# Design review: a helical minibinder against a ketosteroid isomerase

The starting design was a 66-residue minibinder with two helices, and it had no reliably predicted position on its target, a ketosteroid isomerase from Cellvibrionales. Nothing was measured in the laboratory: all structures and outcomes came from a model that predicts structure.

Target: MSISVLENAKPHPARTASMKSIQAVESKDRESWLSMWHPDGIIEDPVGVSPLNPEGDGHQGIEKITAFYDNVIANSNTHFHIRESFACGNECANVGTITGKTEDGSVTRCELVMVYKVDDDGKVLSLRAFWEFDELINDIF

Starting design: SEEIKELKKEAEIVKKILNILLKILFKAKGGDSEIKDEIADLILAYYRYLKKLKKKIKELEKEENQ

A model of the two together, with the target as the first chain:
């Protein structure tokens, strides 16, 4: 399993949340994925201004997080390979690669850092994904 | 083959267009929201086109290796 680094690492609430998020995304388990979120949570994927988020303000609140699942995750064929994981405070940074297949059979690769932040109950407060759209363009084969 | 070479040249041109459009998007921060959305849509359209070009090149290269 491409997340064995997470499974073998010392337990930590944010690492556990990140692992459950990855598993729900890969299995298309919408109910499990949505249930992880604090209602005031935010997704930034990628962080800042980008073609996917021209205002750079992210996807704030459960309504926009639900739309992110339905518009982005549900129609994707996304797989995670985590190489390193670092947990501090109520956050966990995972370093790795996301691969995806589109309907036309092309494969994308995205090197990134993902940071999950959780509340005291283990609900996700934020996901900040750091990746560079221009590097994705230059890395297509 | 000449077809593969021409497709590779087109892909390089599309990459240059994408990098220019990205610079324009970043410099438009704080600007008109509607214009930023249109620039972003254009970037995503060219990105999809680039992926189709790369897929076609790979298909043709596979056929030539048979």

Each candidate was built on the current lead, initially the starting design, and compared with it. Substitutions always refer to the binder.

## I43V and L44F

The first candidate shortened I43 and made L44 aromatic. Both lay in helix 2, with no dependable target contacts. The pair gave a predicted loss in binding. Placement remained uncertain, so the contacts offered no explanation.

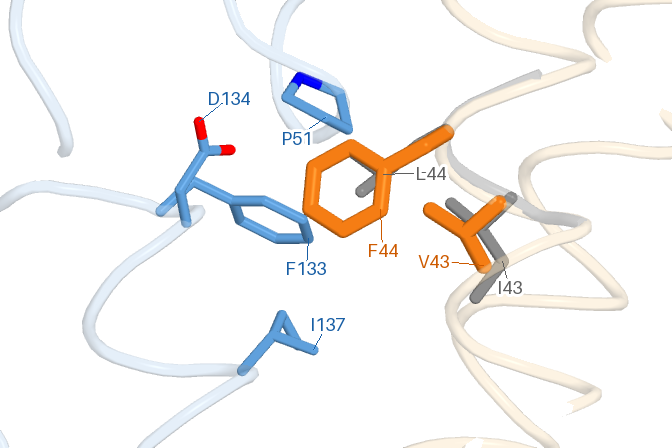
I43V and L44F near target P51, F133, D134 and I137, with the old binder laid onto the new pose; old side chains are gray, new ones orange and target residues blue. These views use one predicted model apiece and draw its polar contacts as dashes; a bond that most other predictions lack is treated as absent in the text.

## A40V

A40, also in helix 2 and without an established partner, became the larger, branched valine. This candidate was predicted to bind worse. It did not settle on the target either, leaving the cause open.

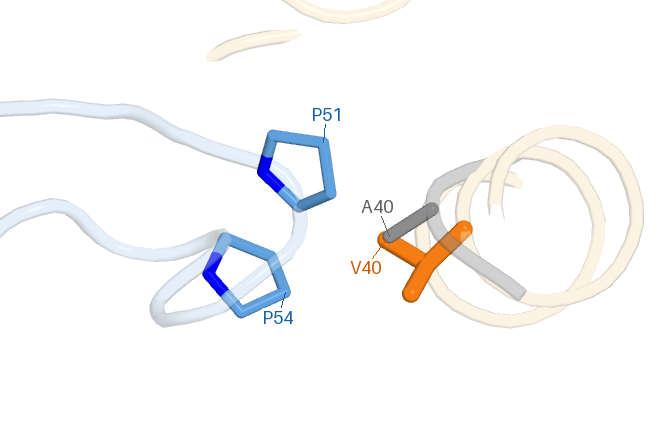
A40V with target P51 and P54.

## Y47H and K58E

In helix 2, Y47 took a smaller, more polar ring and K58 reversed its charge. Neither had known contacts. The result was a predicted loss, with no trustworthy pose to show which substitution mattered.

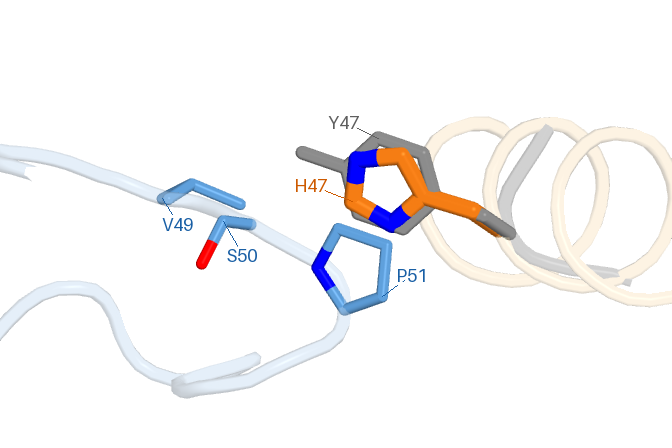
Y47H with target V49, S50 and P51, the old binder laid onto the new pose.

## F26Y and Y47K

This candidate added a hydroxyl to F26 in helix 1 and put a positive charge at position 47, both still without defined partners. It was predicted to bind worse. The binder remained unplaced, and the two effects could not be separated.

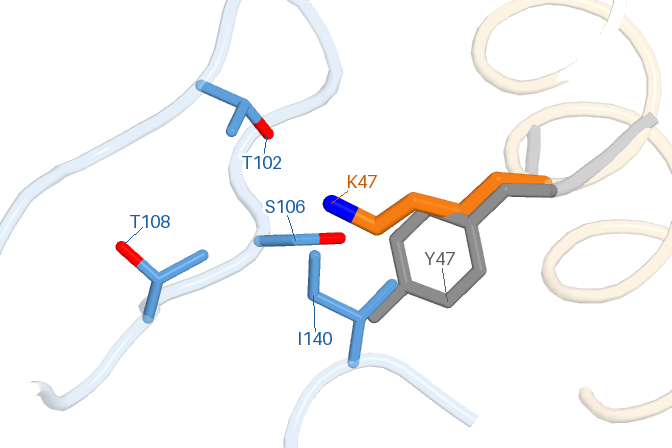
Y47K with target T102, S106, T108 and I140, the old binder laid onto the new pose.

## L18K and L50D

One leucine in each helix, neither with reliable contacts, became a charged residue. A predicted loss followed, again without a clear pose. Removing hydrophobic surface may have cost packing within the binder or against the target.

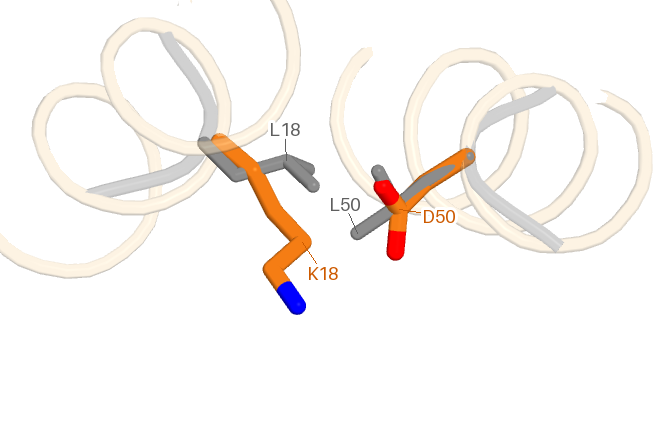
L18K and L50D, the old binder laid onto the new pose, with no target residue close enough to draw.

## L50S

L50, still without an assigned contact, was replaced alone by the small, polar serine. Predicted binding was essentially unchanged. The serine did rest against target I140, but this brought no clear advantage, and the starting design remained the current lead.

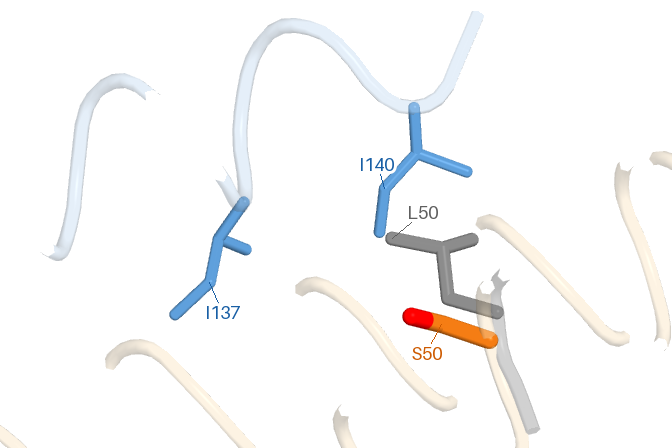
L50S with target I137 and I140.

## Y47I and K54R

Two helix 2 residues with no established contacts changed together: Y47 became aliphatic, and K54 kept its charge as arginine. The pair produced a predicted gain and became the current lead.

The binder now had a defined position. I47 lay against F133 and I137 on a target helix. R54 formed a salt bridge with target D104, hydrogen-bonded to target S106, and leaned on target S106, I140 and F141. Isoleucine plausibly suited the hydrophobic patch, while arginine could span nonpolar and polar partners. Neither substitution could be credited alone.

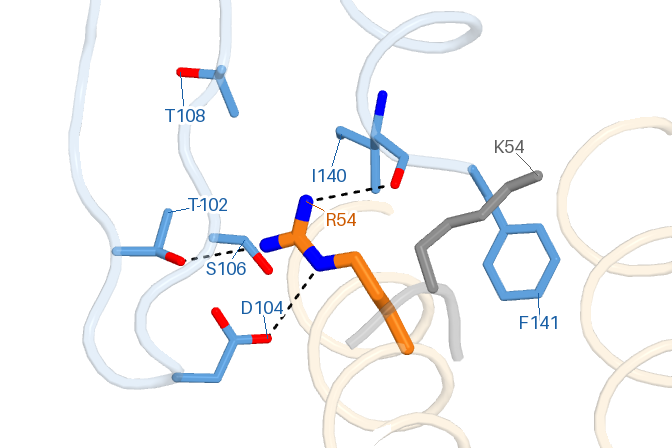
K54R with target D104, S106, I140 and F141.

## A40Y and L44H

In the current lead, A40 sat against P51 and P54 of a target loop, and L44 also touched that P51. Substituting tyrosine and histidine brought a large predicted loss, and the pose became unreliable. Tyrosine may have crowded the prolines, histidine may have been too polar for them, or both.

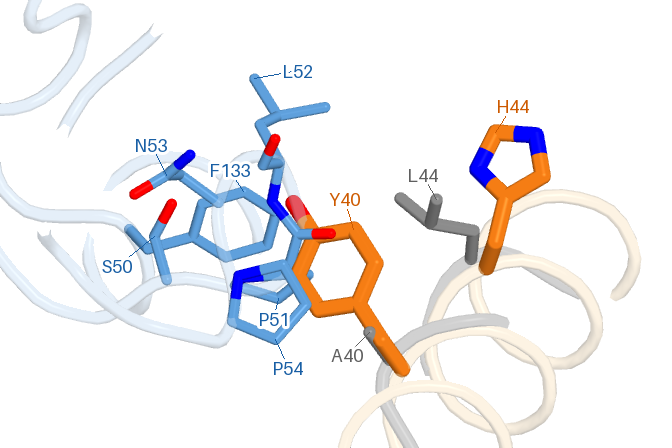
A40Y and L44H with target P51, L52 and P54, the variant laid onto the earlier design's pose.

## A40G

Glycine removed the methyl group with which A40 met target P51 and P54. The candidate was predicted to bind worse. G40 only grazed the prolines, and two hydrogen bonds disappeared elsewhere, from binder S33 to target E55 and from binder R54 to target S106. The methyl probably helped seat the helix, which glycine would also make more flexible.

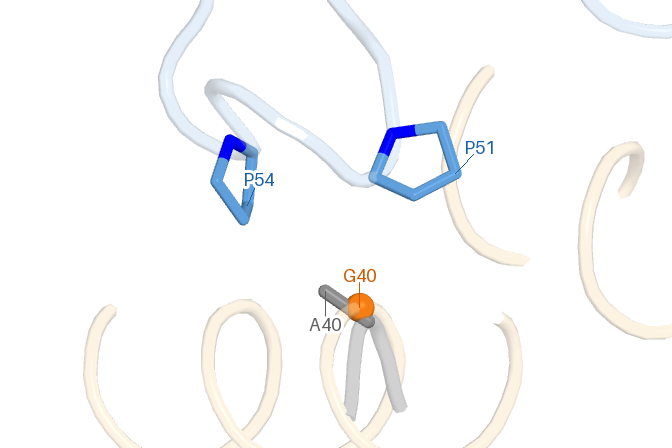
A40G with target P51 and P54.

## R54H

Histidine replaced R54, which had engaged target D104, S106, I140 and F141. The outcome was a predicted loss, and the binder could no longer be placed with confidence. Shorter and mostly uncharged, histidine was probably unable to maintain the salt bridge.

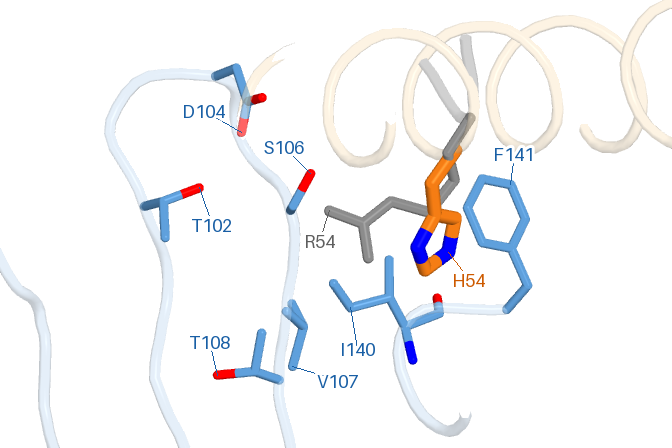
R54H with target D104, S106, I140 and F141.

## A40V in the Y47I/K54R background

Valine was tried again at position 40, where alanine now contacted target P51 and P54. The predicted loss was large, and no dependable pose remained. With glycine also unfavorable, the likely reading was a close fit with room for a methyl and little more. Valine's weaker preference for helices may have contributed.

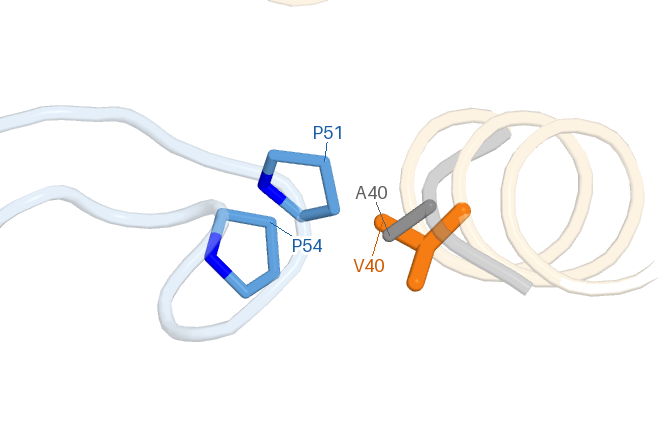
A40V with target P51 and P54.

## L18R

L18 in helix 1, which lay against target I137, became arginine. This candidate was predicted to bind much worse. Its placement turned uncertain, probably because a charged group made a poor substitute in a hydrophobic contact.

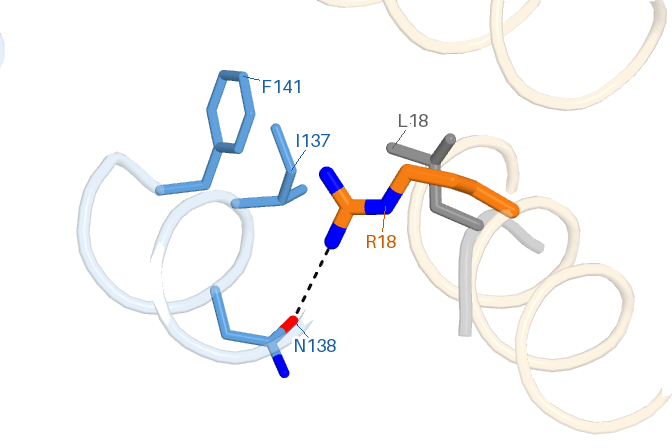
L18R with target I137, N138 and F141.

## A40G and L44I

A40, against target P51 and P54, became glycine, while L44, against target P51, became isoleucine. Together they caused a large predicted loss and left the pose unresolved. Glycine alone had cost less, suggesting that isoleucine's branching next to the backbone further disturbed the fit on the loop.

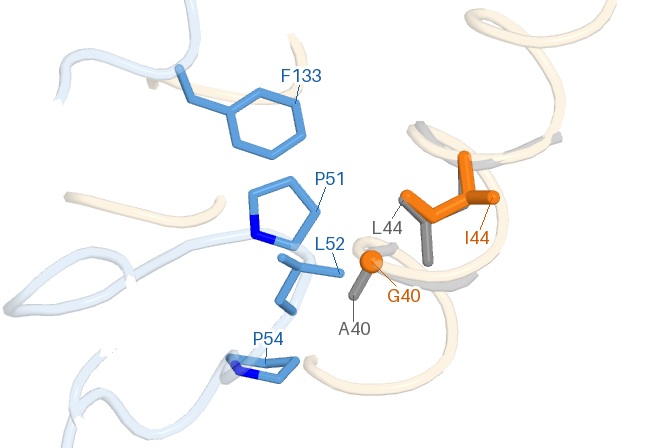
A40G and L44I with target P51, L52, P54 and F133.

## L22F and I43V

L22 in helix 1 spanned the target's loop and helix, touching P51, F133, D134 and I137; binder I43 also met target P51. Enlarging the first to phenylalanine and trimming the second to valine gave a large predicted loss. No reliable arrangement survived. The ring may have been too bulky, or the valine too short.

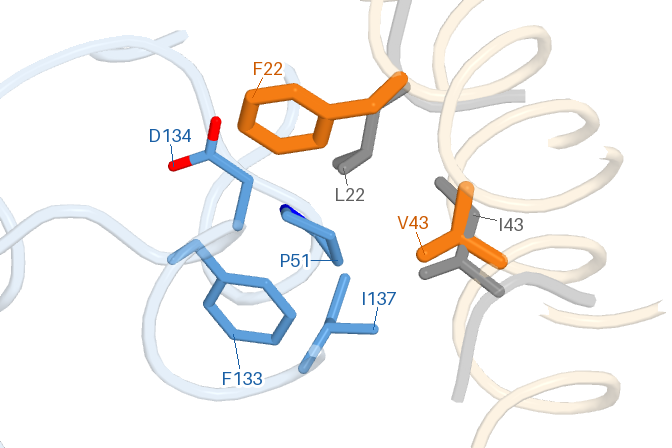
L22F and I43V with target P51, F133, D134 and I137.

## K15H

Histidine replaced K15 in helix 1, which hydrogen-bonded to the backbone of F141, the target's C-terminal residue. The candidate was predicted to bind worse, and its position became doubtful. Lysine's reach and positive charge probably suited the end of the target chain better.

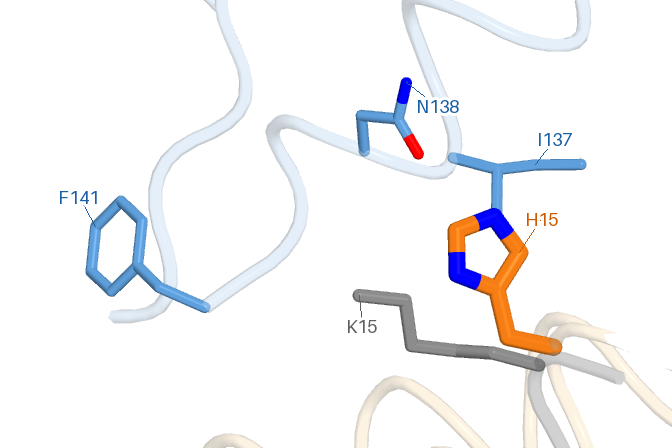
K15H with target I137, N138 and F141.

## F26Y

F26, whose ring rested on V49 in the target loop, became tyrosine, this time as a single substitution. A predicted gain made this candidate the current lead.

Y26 kept the contact with target V49. Elsewhere, binder E12 came against target F141, while binder R54 lost touch with it. No new hydrogen bond appeared for the hydroxyl, so the contacts did not clearly explain the gain. The earlier loss with F26Y could have reflected the accompanying Y47K or the different background.

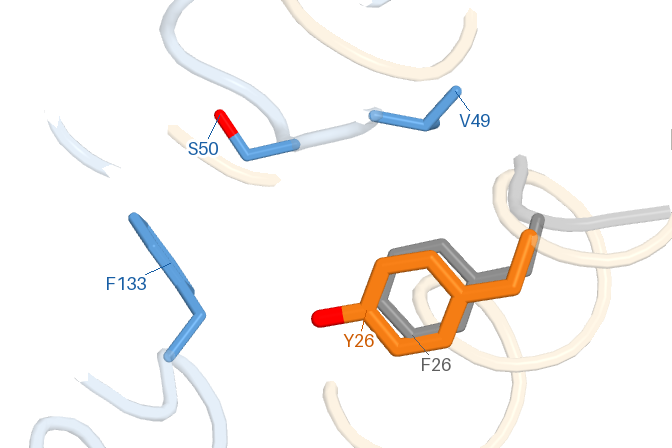
F26Y with target V49, S50 and F133.

## N19F

N19 in helix 1, which only brushed target D134, became phenylalanine. The candidate was predicted to bind much better and took over as the current lead.

F19 lay against both D134 and I137 of the target. The ring probably covered surface that asparagine had left open, extending the hydrophobic patch formed by binder L18 and L22.

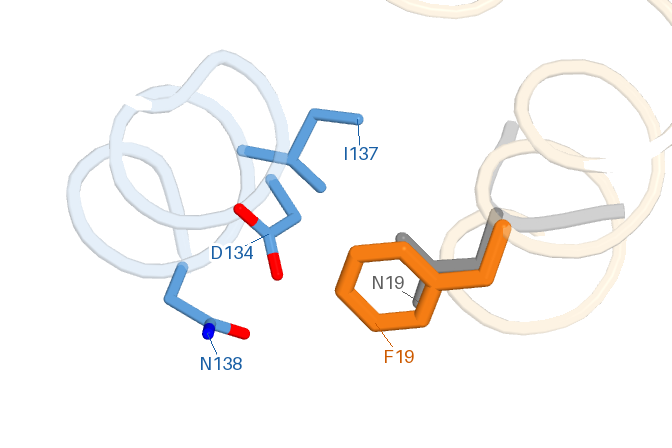
N19F with target D134, I137 and N138.

## K55R

K55 in helix 2, in contact with target D104, became arginine. Predicted binding stayed about level, and the substitution was not kept. R55 touched the same aspartate without forming a salt bridge, so the two long, positive side chains appeared interchangeable.

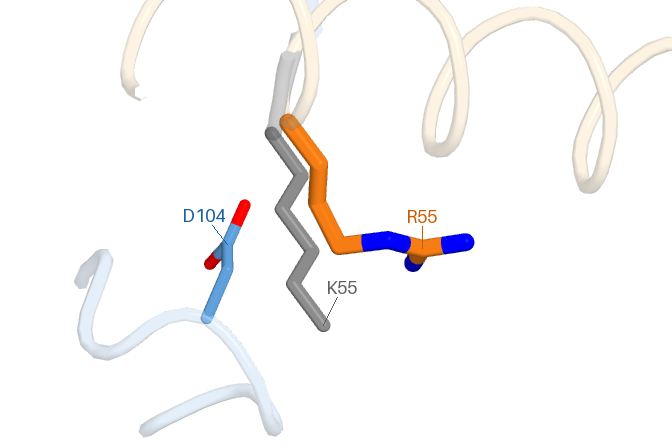
K55R with target D104.

## K51Q

Neutral glutamine replaced K51, which lay along target I140 from helix 2. There was no appreciable predicted change, and the current lead stood. Q51 retained the contact, suggesting that it depended on the side chain's carbon stem more than its charge. Elsewhere, binder L44 gained contact with target L52, and binder K15 stopped packing against target F141.

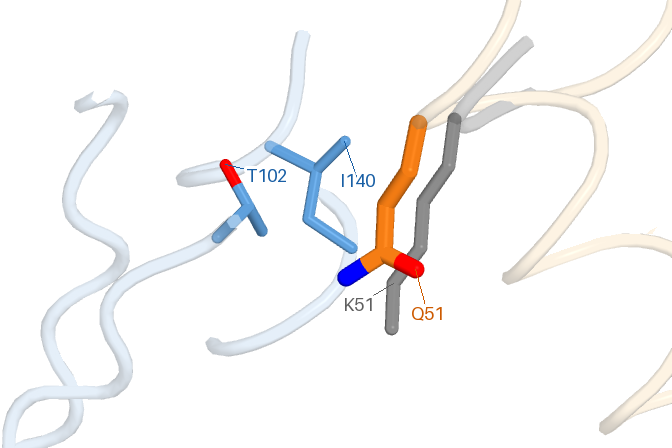
K51Q with target T102 and I140.

## The final design

The best design overall carried N19F, F26Y, Y47I and K54R. It had a confidently modelled interface and was predicted to bind much better than the start.

Final design: SEEIKELKKEAEIVKKILFILLKILYKAKGGDSEIKDEIADLILAYIRYLKKLRKKIKELEKEENQ

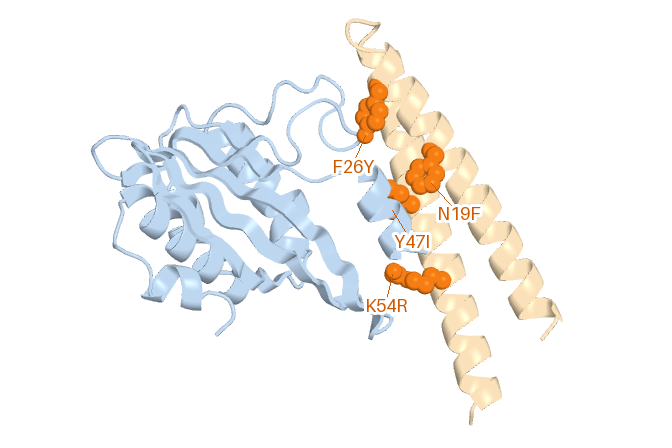
The final complex, with the target pale blue, the binder pale orange and side chains that differ from the start as orange spheres.

## What the predictions favored on this target

The predictions favored a hydrophobic center covering target F133 and I137, supplied by binder L18, F19, L22 and I47. Phenylalanine at position 19 gave the largest gain from a single substitution. Arginine at 18 was strongly disfavored, as was phenylalanine at 22 when paired with I43V.

The target loop from V49 to P54 appeared to need a close fit from binder L25, Y26, A40, I43 and L44. Tyrosine was preferred to phenylalanine at 26, and alanine to both glycine and valine at 40. Every substitution at 43 or 44 accompanied a predicted loss, although none was tested alone.

Around this center, the models favored long, positive side chains. Binder R54 paired with target D104, and binder K15 hydrogen-bonded to target N138 and the backbone of target F141; histidine was unfavorable at both positions. Binder K36 formed a salt bridge with target E55, and binder K58 hydrogen-bonded to target S106, though neither was varied alone. Binder positions 51 and 55 were more forgiving, accepting glutamine and arginine respectively with little change in predicted binding.